# Side-chain swaps in a nanobody against UPF0225 protein Rfer_3964

Target, UPF0225 protein Rfer_3964 from Pseudomonadota: MKKNLHPARAACPCDSGETYGNCCGPWHAGLADGVYAPTPEALMRSRYSAYVLGLIDYLLATWHPSTSPGELELPPLKWLGLELRHAQATGEAGVVEFVARYRENGRAGRMHETSRFVREDGRWYYIDGVLAQDDTQA

Starting nanobody, numbered sequentially like the target: QVQLQESGGGLVQAGGSLRLSCAASGTTVKFQNMGWYRQAPGKERELVAGIYPMGAIKYADSVKSRFTISRDNAKNTVYLQMNSLKPEDTAVYYCAAQDPRGKDWDYWGQGTQVTVSS

Structure prediction before any mutation:
């Protein structure tokens, strides 16, 4: 009964405003069957949801081999929300800028990242990203 | 140009603790992928701990539960808290960072010696 913490009819963790079953769920469930997130944005949202849900195999499978740690564990963070700022795909390259909010040991934090993606063999992979400077000089 | 500077190494008795720090300078780039490697005499350099996007973490099996990697994004600094140290943890510890555009670890510090006496 309670094997999945996020049923298809619940709100998707990625804050798209869609249900899990109409947003990230199909990508999580379909990976082994060759059903892949179709855009850098969809992949980024599905990876965020995977961080929330602890789906480590999904994170590793969607990580580009050149940058993947090969194995990982997740820190005790509570993800509080995702705000997408910009997403663009140009040919086989993709970029997504987002802000993720979290709580760690009772303290709020935020992560502002611009992530790079590449499409290889008909599917998108996460490569890496750059954290934004908090104190940007005008 | 880009320089990684380790600190916090030294001599400590078995069972003790040390906290290593690594600060990146000479760049405005804030590295997402940073890590600690170590090399004991006569052995190959091995990953000790790595920190990745969204706080994802990898530890070598030999240090799990004893070592904790963390970072201060505002200072472009990564830390390694080493607890319950054993003589086999004796090594030179290196900080490494990956260029966001690169495919391998592009930057390395000069290393800091950690010696654990029995």
């Amino acid at each position: 009964m309670k094997k999945n913490l996020h049923p298809a009819r619940a709100a998707c963790p990625c804050d798209s405003g869609e249900t899990y079953g109409n947003c990230c769920g199909p990508w999580h469930a379909g990976l082994a069957d060759g059903v892949y997130a179709p855009t850098p944005e969809a992949l980024m949202r599905s990876r965020y949801s995977a961080y929330v849900l602890g789906l480590i195999d999904y994170l590793l499978a969607t990580w580009h081999p050149s940058t993947s740690p090969g194995e990982l564990e997740l820190p005790p963070l509570k993800w509080l929300g995702l705000e997408l700022r910009h997403a663009q795909a140009t040919g086989e390259a993709g970029v997504v800028e987002f802000v993720a909010r979290y709580r760690e040991n009772g303290r709020a934090g935020r992560m502002h990242e611009t992530s790079r993606f590449v499409r290889e063999d008909g599917r998108w992979y996460y490569i890496d990203g750059v954290l934004a400077q908090d104190d940007t000089q005008a | 140009q880009v320089q990684l500077q380790e600190s916090g190494g030294g001599l400590v008795q078995a069972g003790g603790s040390l906290r290593l720090s690594c600060a990146a300078s000479g760049t405005t780039v804030k590295f997402q992928n940073m890590g600690w490697y170590r090399q004991a005499p006569g052995k190959e350099r091995e990953l000790v701990a790595g920190i990745y996007p969204m706080g994802a973490i990898k530890y070598a099996d030999s240090v799990k539960s004893r070592f904790t990697i963390s970072r201060d994004n505002a200072k472009n600094t990564v830390y390694l808290q080493m607890n319950s140290l054993k003589p086999e943890d004796t090594a030179v510890y290196y900080c490494a960072a990956q260029d966001p555009r690169g495919k391998d670890w592009d930057y390395w510090g000069q290393g800091t010696q950690v010696t654990v006496s029995s």

All structures and effects described here are computed predictions, plausible but untested by experiment.

## K58H

Lys58, in the binder's CDR2, hydrogen-bonds to the backbone of target Pro69 and packs against Pro69 and Glu71. Swapping it for histidine is expected to reduce affinity, so the starting design remains the incumbent, the best design so far. The candidate cannot be placed reliably on the target. Histidine is shorter and mostly uncharged, and probably cannot replace a long, positive side chain beside a glutamate.

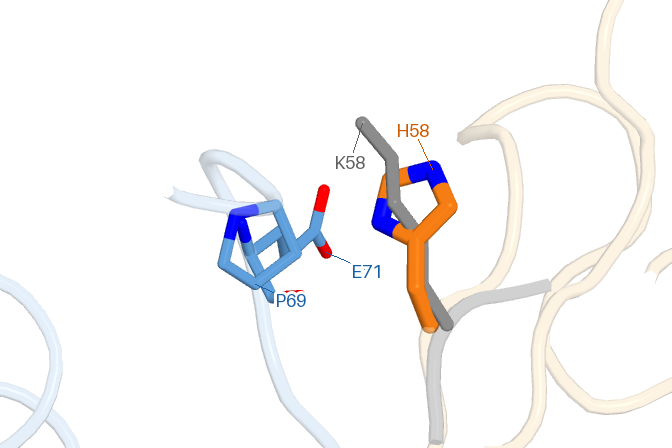
K58H near target Pro69 and Glu71, with the old side chain in gray, the new one in orange and target residues in blue. Throughout, dashed lines are the polar contacts of just the one model drawn; the text counts only contacts that most of the models share.

## Y52E

Binder Tyr52, also in CDR2, rests against the target's Trp63 and Pro69. With glutamate here, the candidate ranks worse, and its position on the target is uncertain. A charged carboxylate is likely a poor substitute for an aromatic ring against these largely nonpolar residues.

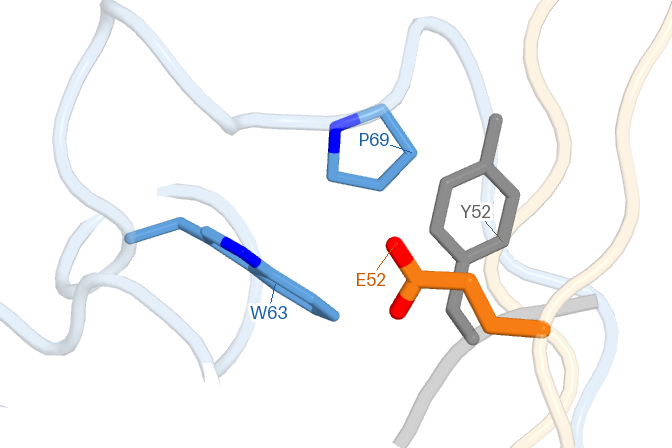
Y52E beside target Trp63 and Pro69.

## G55N

Gly55 in the binder's CDR2 only grazes target Pro75. Introducing asparagine leaves the ranking about level, and the incumbent stays. No dependable pose emerges, so the contacts offer no explanation.

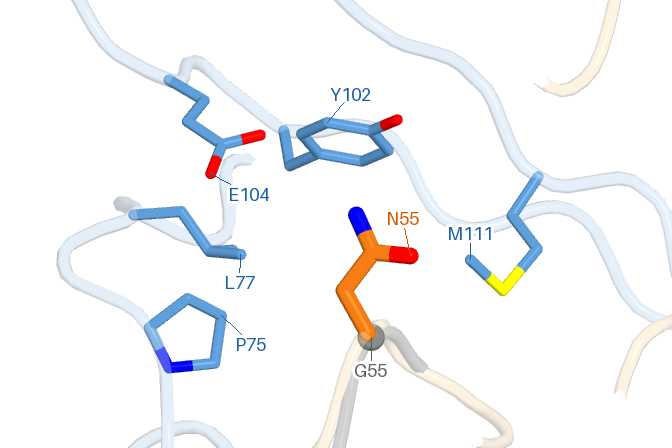
G55N with target Pro75, Leu77, Tyr102, Glu104 and Met111.

## G55Q

The same glycine, scarcely in contact with target Pro75, now becomes the longer glutamine. This swap is predicted to be tolerated but brings no advantage, and it is not kept. Gln55 packs against the target's Pro75 and Leu77, while binder Asn73 loses touch with target Leu131, and binder Lys103 with target Ser66. There seems to be room for a side chain, though the gains and losses may cancel.

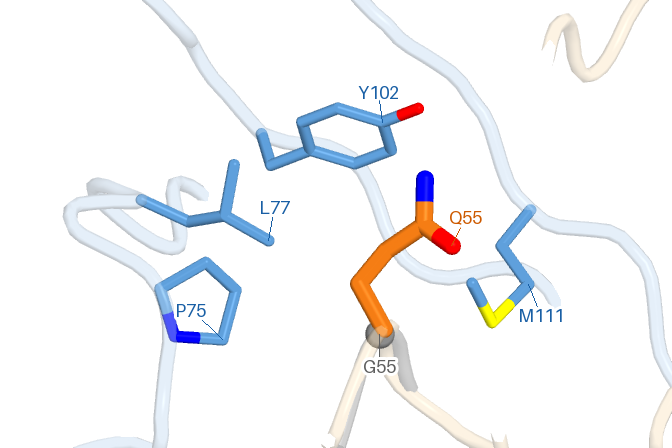
G55Q with target Pro75, Leu77, Tyr102 and Met111.

## Y52F

Phenylalanine removes just the hydroxyl from binder Tyr52, the residue lying against target Trp63 and Pro69. The candidate comes out roughly even in the prediction and does not displace the incumbent. Its pose is uncertain, but the result suggests that the ring matters more than the hydroxyl.

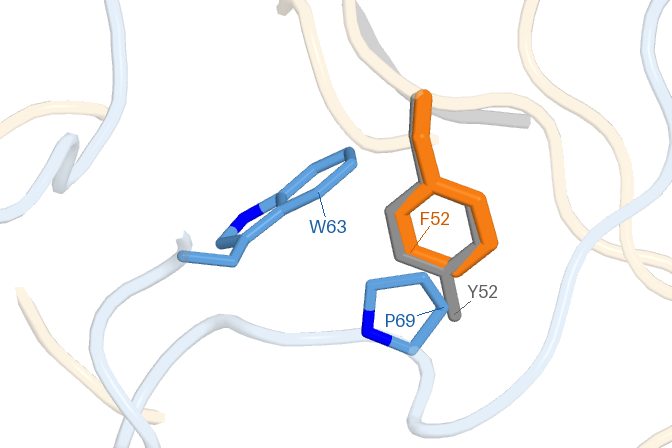
Y52F beside target Trp63 and Pro69.

## Y52I

Isoleucine puts a branched aliphatic group in place of the Tyr52 ring that meets target Trp63 and Pro69. The swap is predicted to be damaging, and the candidate has no reliable placement. Since phenylalanine is tolerated, this position probably needs the reach or flat face of a ring as well as hydrophobicity.

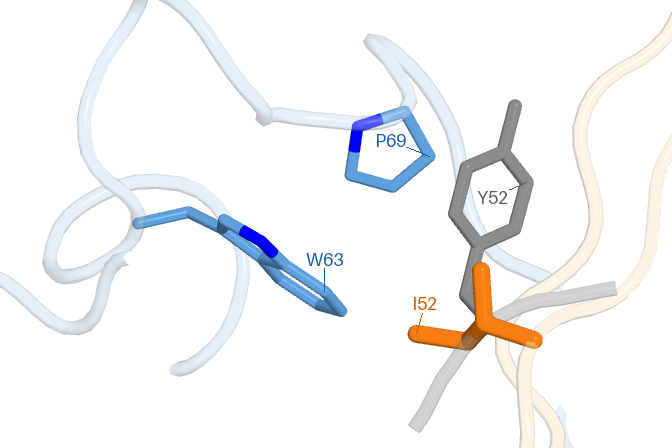
Y52I beside target Trp63 and Pro69.

## G55L

Leucine replaces binder Gly55, which just brushes target Pro75. The swap is expected to enhance affinity greatly, and the candidate becomes the incumbent.

Leu55 packs against the target's Leu77, Tyr102 and Met111. Burying a nonpolar side chain in this hydrophobic patch is the likely benefit, which would explain why polar asparagine and glutamine bring no gain.

Contacts also shift elsewhere. Binder Lys30 packs against target Asp135 and forms a salt bridge with it, and binder Gln32 hydrogen-bonds to the backbone of target Gly129. Meanwhile, binder Tyr52 and Asn73 leave target Trp63 and Leu131, respectively, and binder Pro100 loses its backbone hydrogen bond to target Arg116.

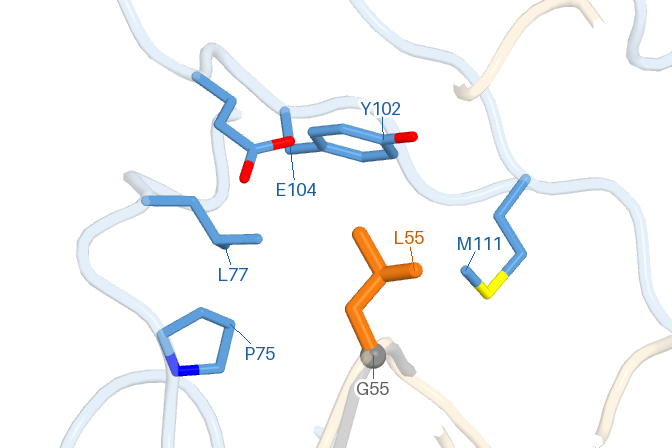
G55L with target Pro75, Leu77, Tyr102, Glu104 and Met111.

## P53L

In the G55L incumbent, CDR2 residue Pro53 makes a backbone hydrogen bond to target Tyr51 and packs against target Trp63 and Tyr126. A leucine here comes out behind in the prediction, so proline stays.

Leu53 keeps the hydrogen bond and the Tyr126 contact, but trades Trp63 for packing on Tyr51. The binder's new links to target Asp135 and the Gly129 backbone disappear, although others form, including a backbone pairing of binder Lys30 with target Leu131. Proline's compact, rigid ring may hold the loop in a better-fitting shape.

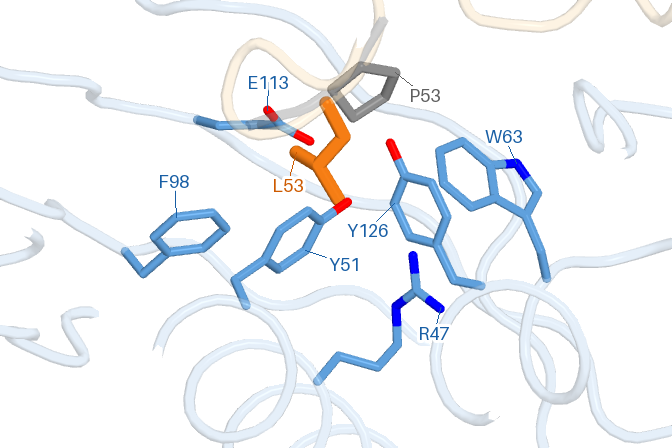
P53L among target Arg47, Tyr51, Trp63, Phe98, Glu113 and Tyr126.

## Q32N

Gln32, in the binder's CDR1, hydrogen-bonds to target Glu113 and the Gly129 backbone, and packs against Gly129 and Leu131. Shortening it to asparagine is predicted to be advantageous, and the new incumbent carries Q32N along with G55L.

Asn32 preserves the hydrogen bonding and the Leu131 contact. Its packing on Gly129 goes, as does that of binder Lys30 on target Asp135. The contacts alone do not explain the gain, though a shorter amide may give up less flexibility to make the same bonds.

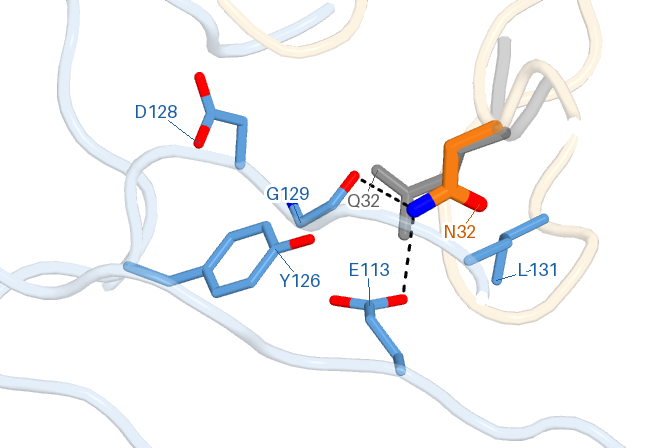
Q32N with target Glu113, Tyr126, Asp128, Gly129 and Leu131.

## M54W

Binder Met54, in CDR2, sits in an aromatic pocket formed by the target's Tyr48, Tyr51, Trp79 and Phe98. With tryptophan in its place, the candidate ranks far worse and is set aside.

Trp54 touches the same residues and also reaches target Met44 and Met111, while binder Leu55 slips from target Met111 toward Pro75. The rigid indole probably crowds a pocket that flexible methionine fits, disturbing its neighbor. Additional contacts need not mean a better fit.

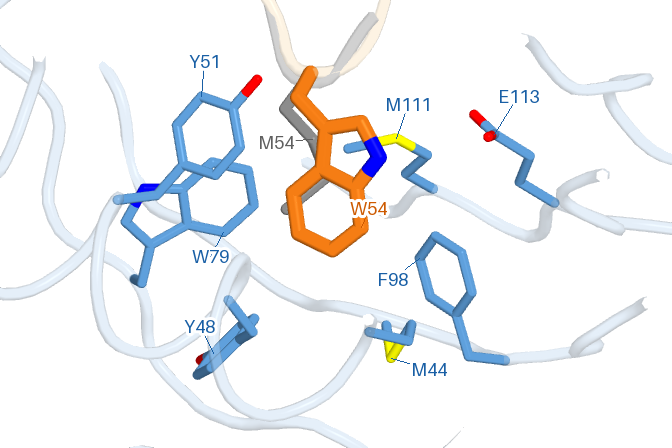
M54W among target Met44, Tyr48, Tyr51, Trp79, Phe98, Met111 and Glu113.

## Y52I with Leu55 and Asn32 in place

Isoleucine is tried again at binder position 52, where the incumbent's tyrosine now contacts target Pro69 and Leu72. This time the predicted damage is large, and the pose is again unresolved. The intervening swaps do not appear to relieve the need for a ring.

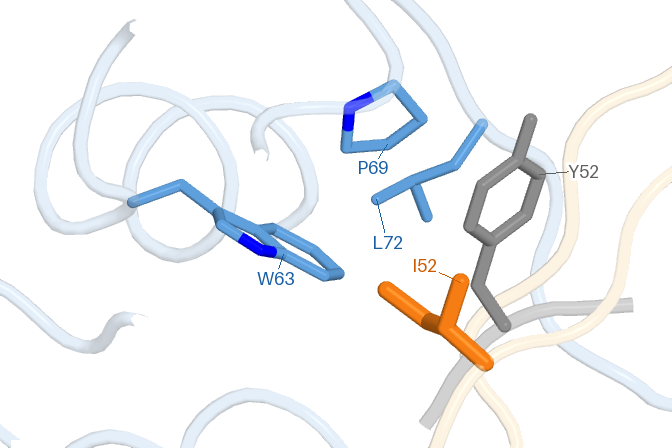
Y52I near target Trp63, Pro69 and Leu72.

## K58D

Binder Lys58 still hydrogen-bonds to the backbone of target Pro69 and lies against Glu71. Reversing its charge with aspartate is expected to reduce affinity sharply. No trustworthy pose is found, but the chemistry suggests a cause: aspartate cannot donate that hydrogen bond and would bring negative charge close to Glu71.

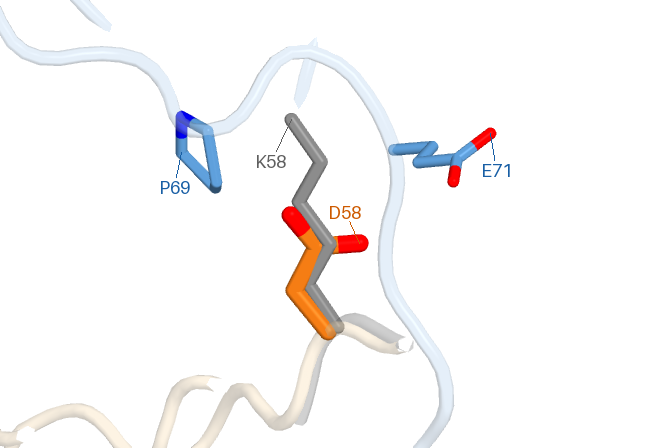
K58D, laid onto the incumbent's pose, with target Pro69 and Glu71.

## Y52V

Valine, smaller still than isoleucine, replaces the binder's Tyr52 against target Pro69 and Leu72. The candidate comes out far behind in the prediction, with no convincing placement. Like isoleucine, valine probably cannot cover the surface that an aromatic ring does.

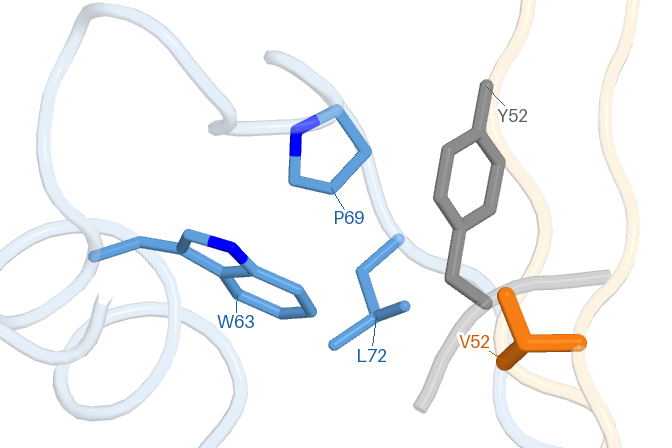
Y52V near target Trp63, Pro69 and Leu72.

## T28I

Thr28, in the binder's CDR1, makes a backbone hydrogen bond to target Gln133. Swapping it for isoleucine ranks better, and the candidate takes over as incumbent.

Ile28 itself hardly contacts Gln133. Instead, binder Thr27 takes up the backbone hydrogen bond, binder Val29 packs against target Val130, and binder Lys30 pairs backbone to backbone with target Leu131. The benefit is probably indirect, with CDR1 settling more closely along this target strand.

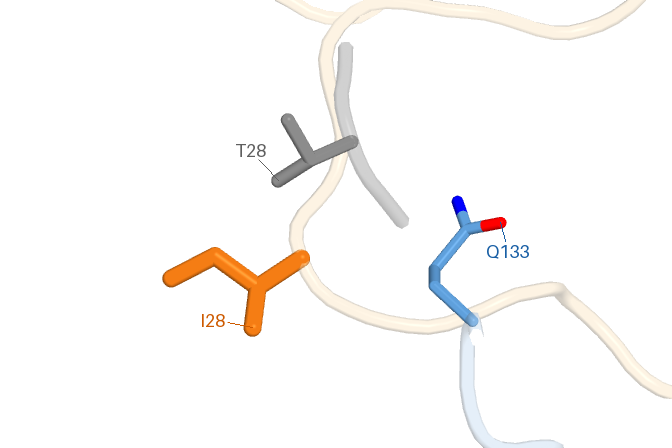
T28I beside target Gln133.

## I57T

Binder Ile57, in CDR2, pairs its backbone with that of target Glu73 and packs against Pro75. Threonine here is predicted to be damaging, so the incumbent stands.

Thr57 keeps the backbone bond but loses Pro75, suggesting that the larger, nonpolar side chain is useful. Binder Thr27 also loses its bond to target Gln133, and the framework's Asn73 exchanges target Arg110 and Met111 for a hydrogen bond to target Tyr102.

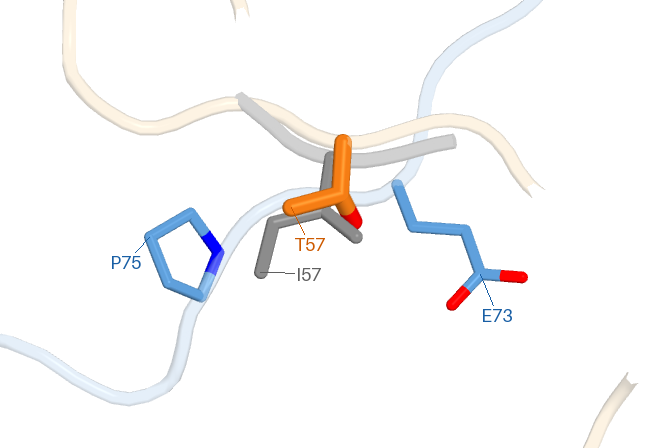
I57T with target Glu73 and Pro75.

## The resulting design

The best design combines G55L, Q32N and T28I. It ranks far better than the start, and its interface is predicted with confidence.

Final sequence: QVQLQESGGGLVQAGGSLRLSCAASGTIVKFNNMGWYRQAPGKERELVAGIYPMLAIKYADSVKSRFTISRDNAKNTVYLQMNSLKPEDTAVYYCAAQDPRGKDWDYWGQGTQVTVSS

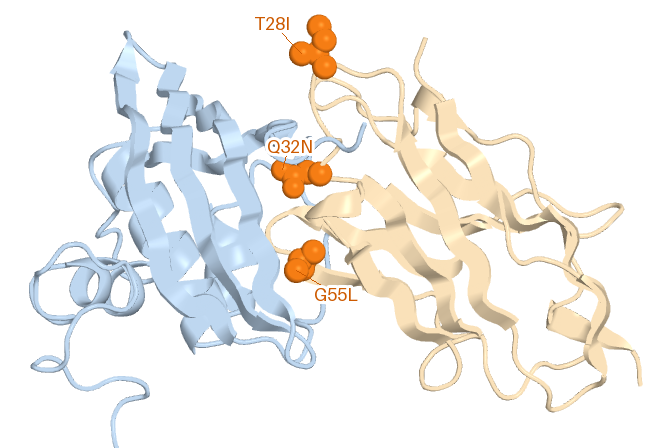
The whole final complex, with the target in pale blue, the binder in pale orange and side chains that differ from the start as orange spheres.

## What this target wants from a binder

The predictions favor an interface centered on a largely hydrophobic CDR2. Binder Met54 occupies the target's aromatic pocket, and Leu55 covers the neighboring patch of target Leu77, Tyr102 and Met111. Around them, the preferences are an aromatic ring at binder position 52, proline at 53, nonpolar isoleucine at 57 against target Pro75, and a long, positive lysine at 58 beside target Pro69 and Glu71.

In CDR1, the predictions favor a short amide at position 32, bonding to target Glu113 and Gly129. They also favor isoleucine at 28, with the loop lying along target Val130 to Gln133 and binder Lys30 reaching target Asp135.

The binder swaps to avoid, by the same predictions, are glutamate or branched aliphatic residues at 52, leucine at 53, bulky tryptophan at 54, threonine at 57, and histidine or especially aspartate at 58. Polar amides at 55 appear harmless but forgo the large predicted gain from leucine.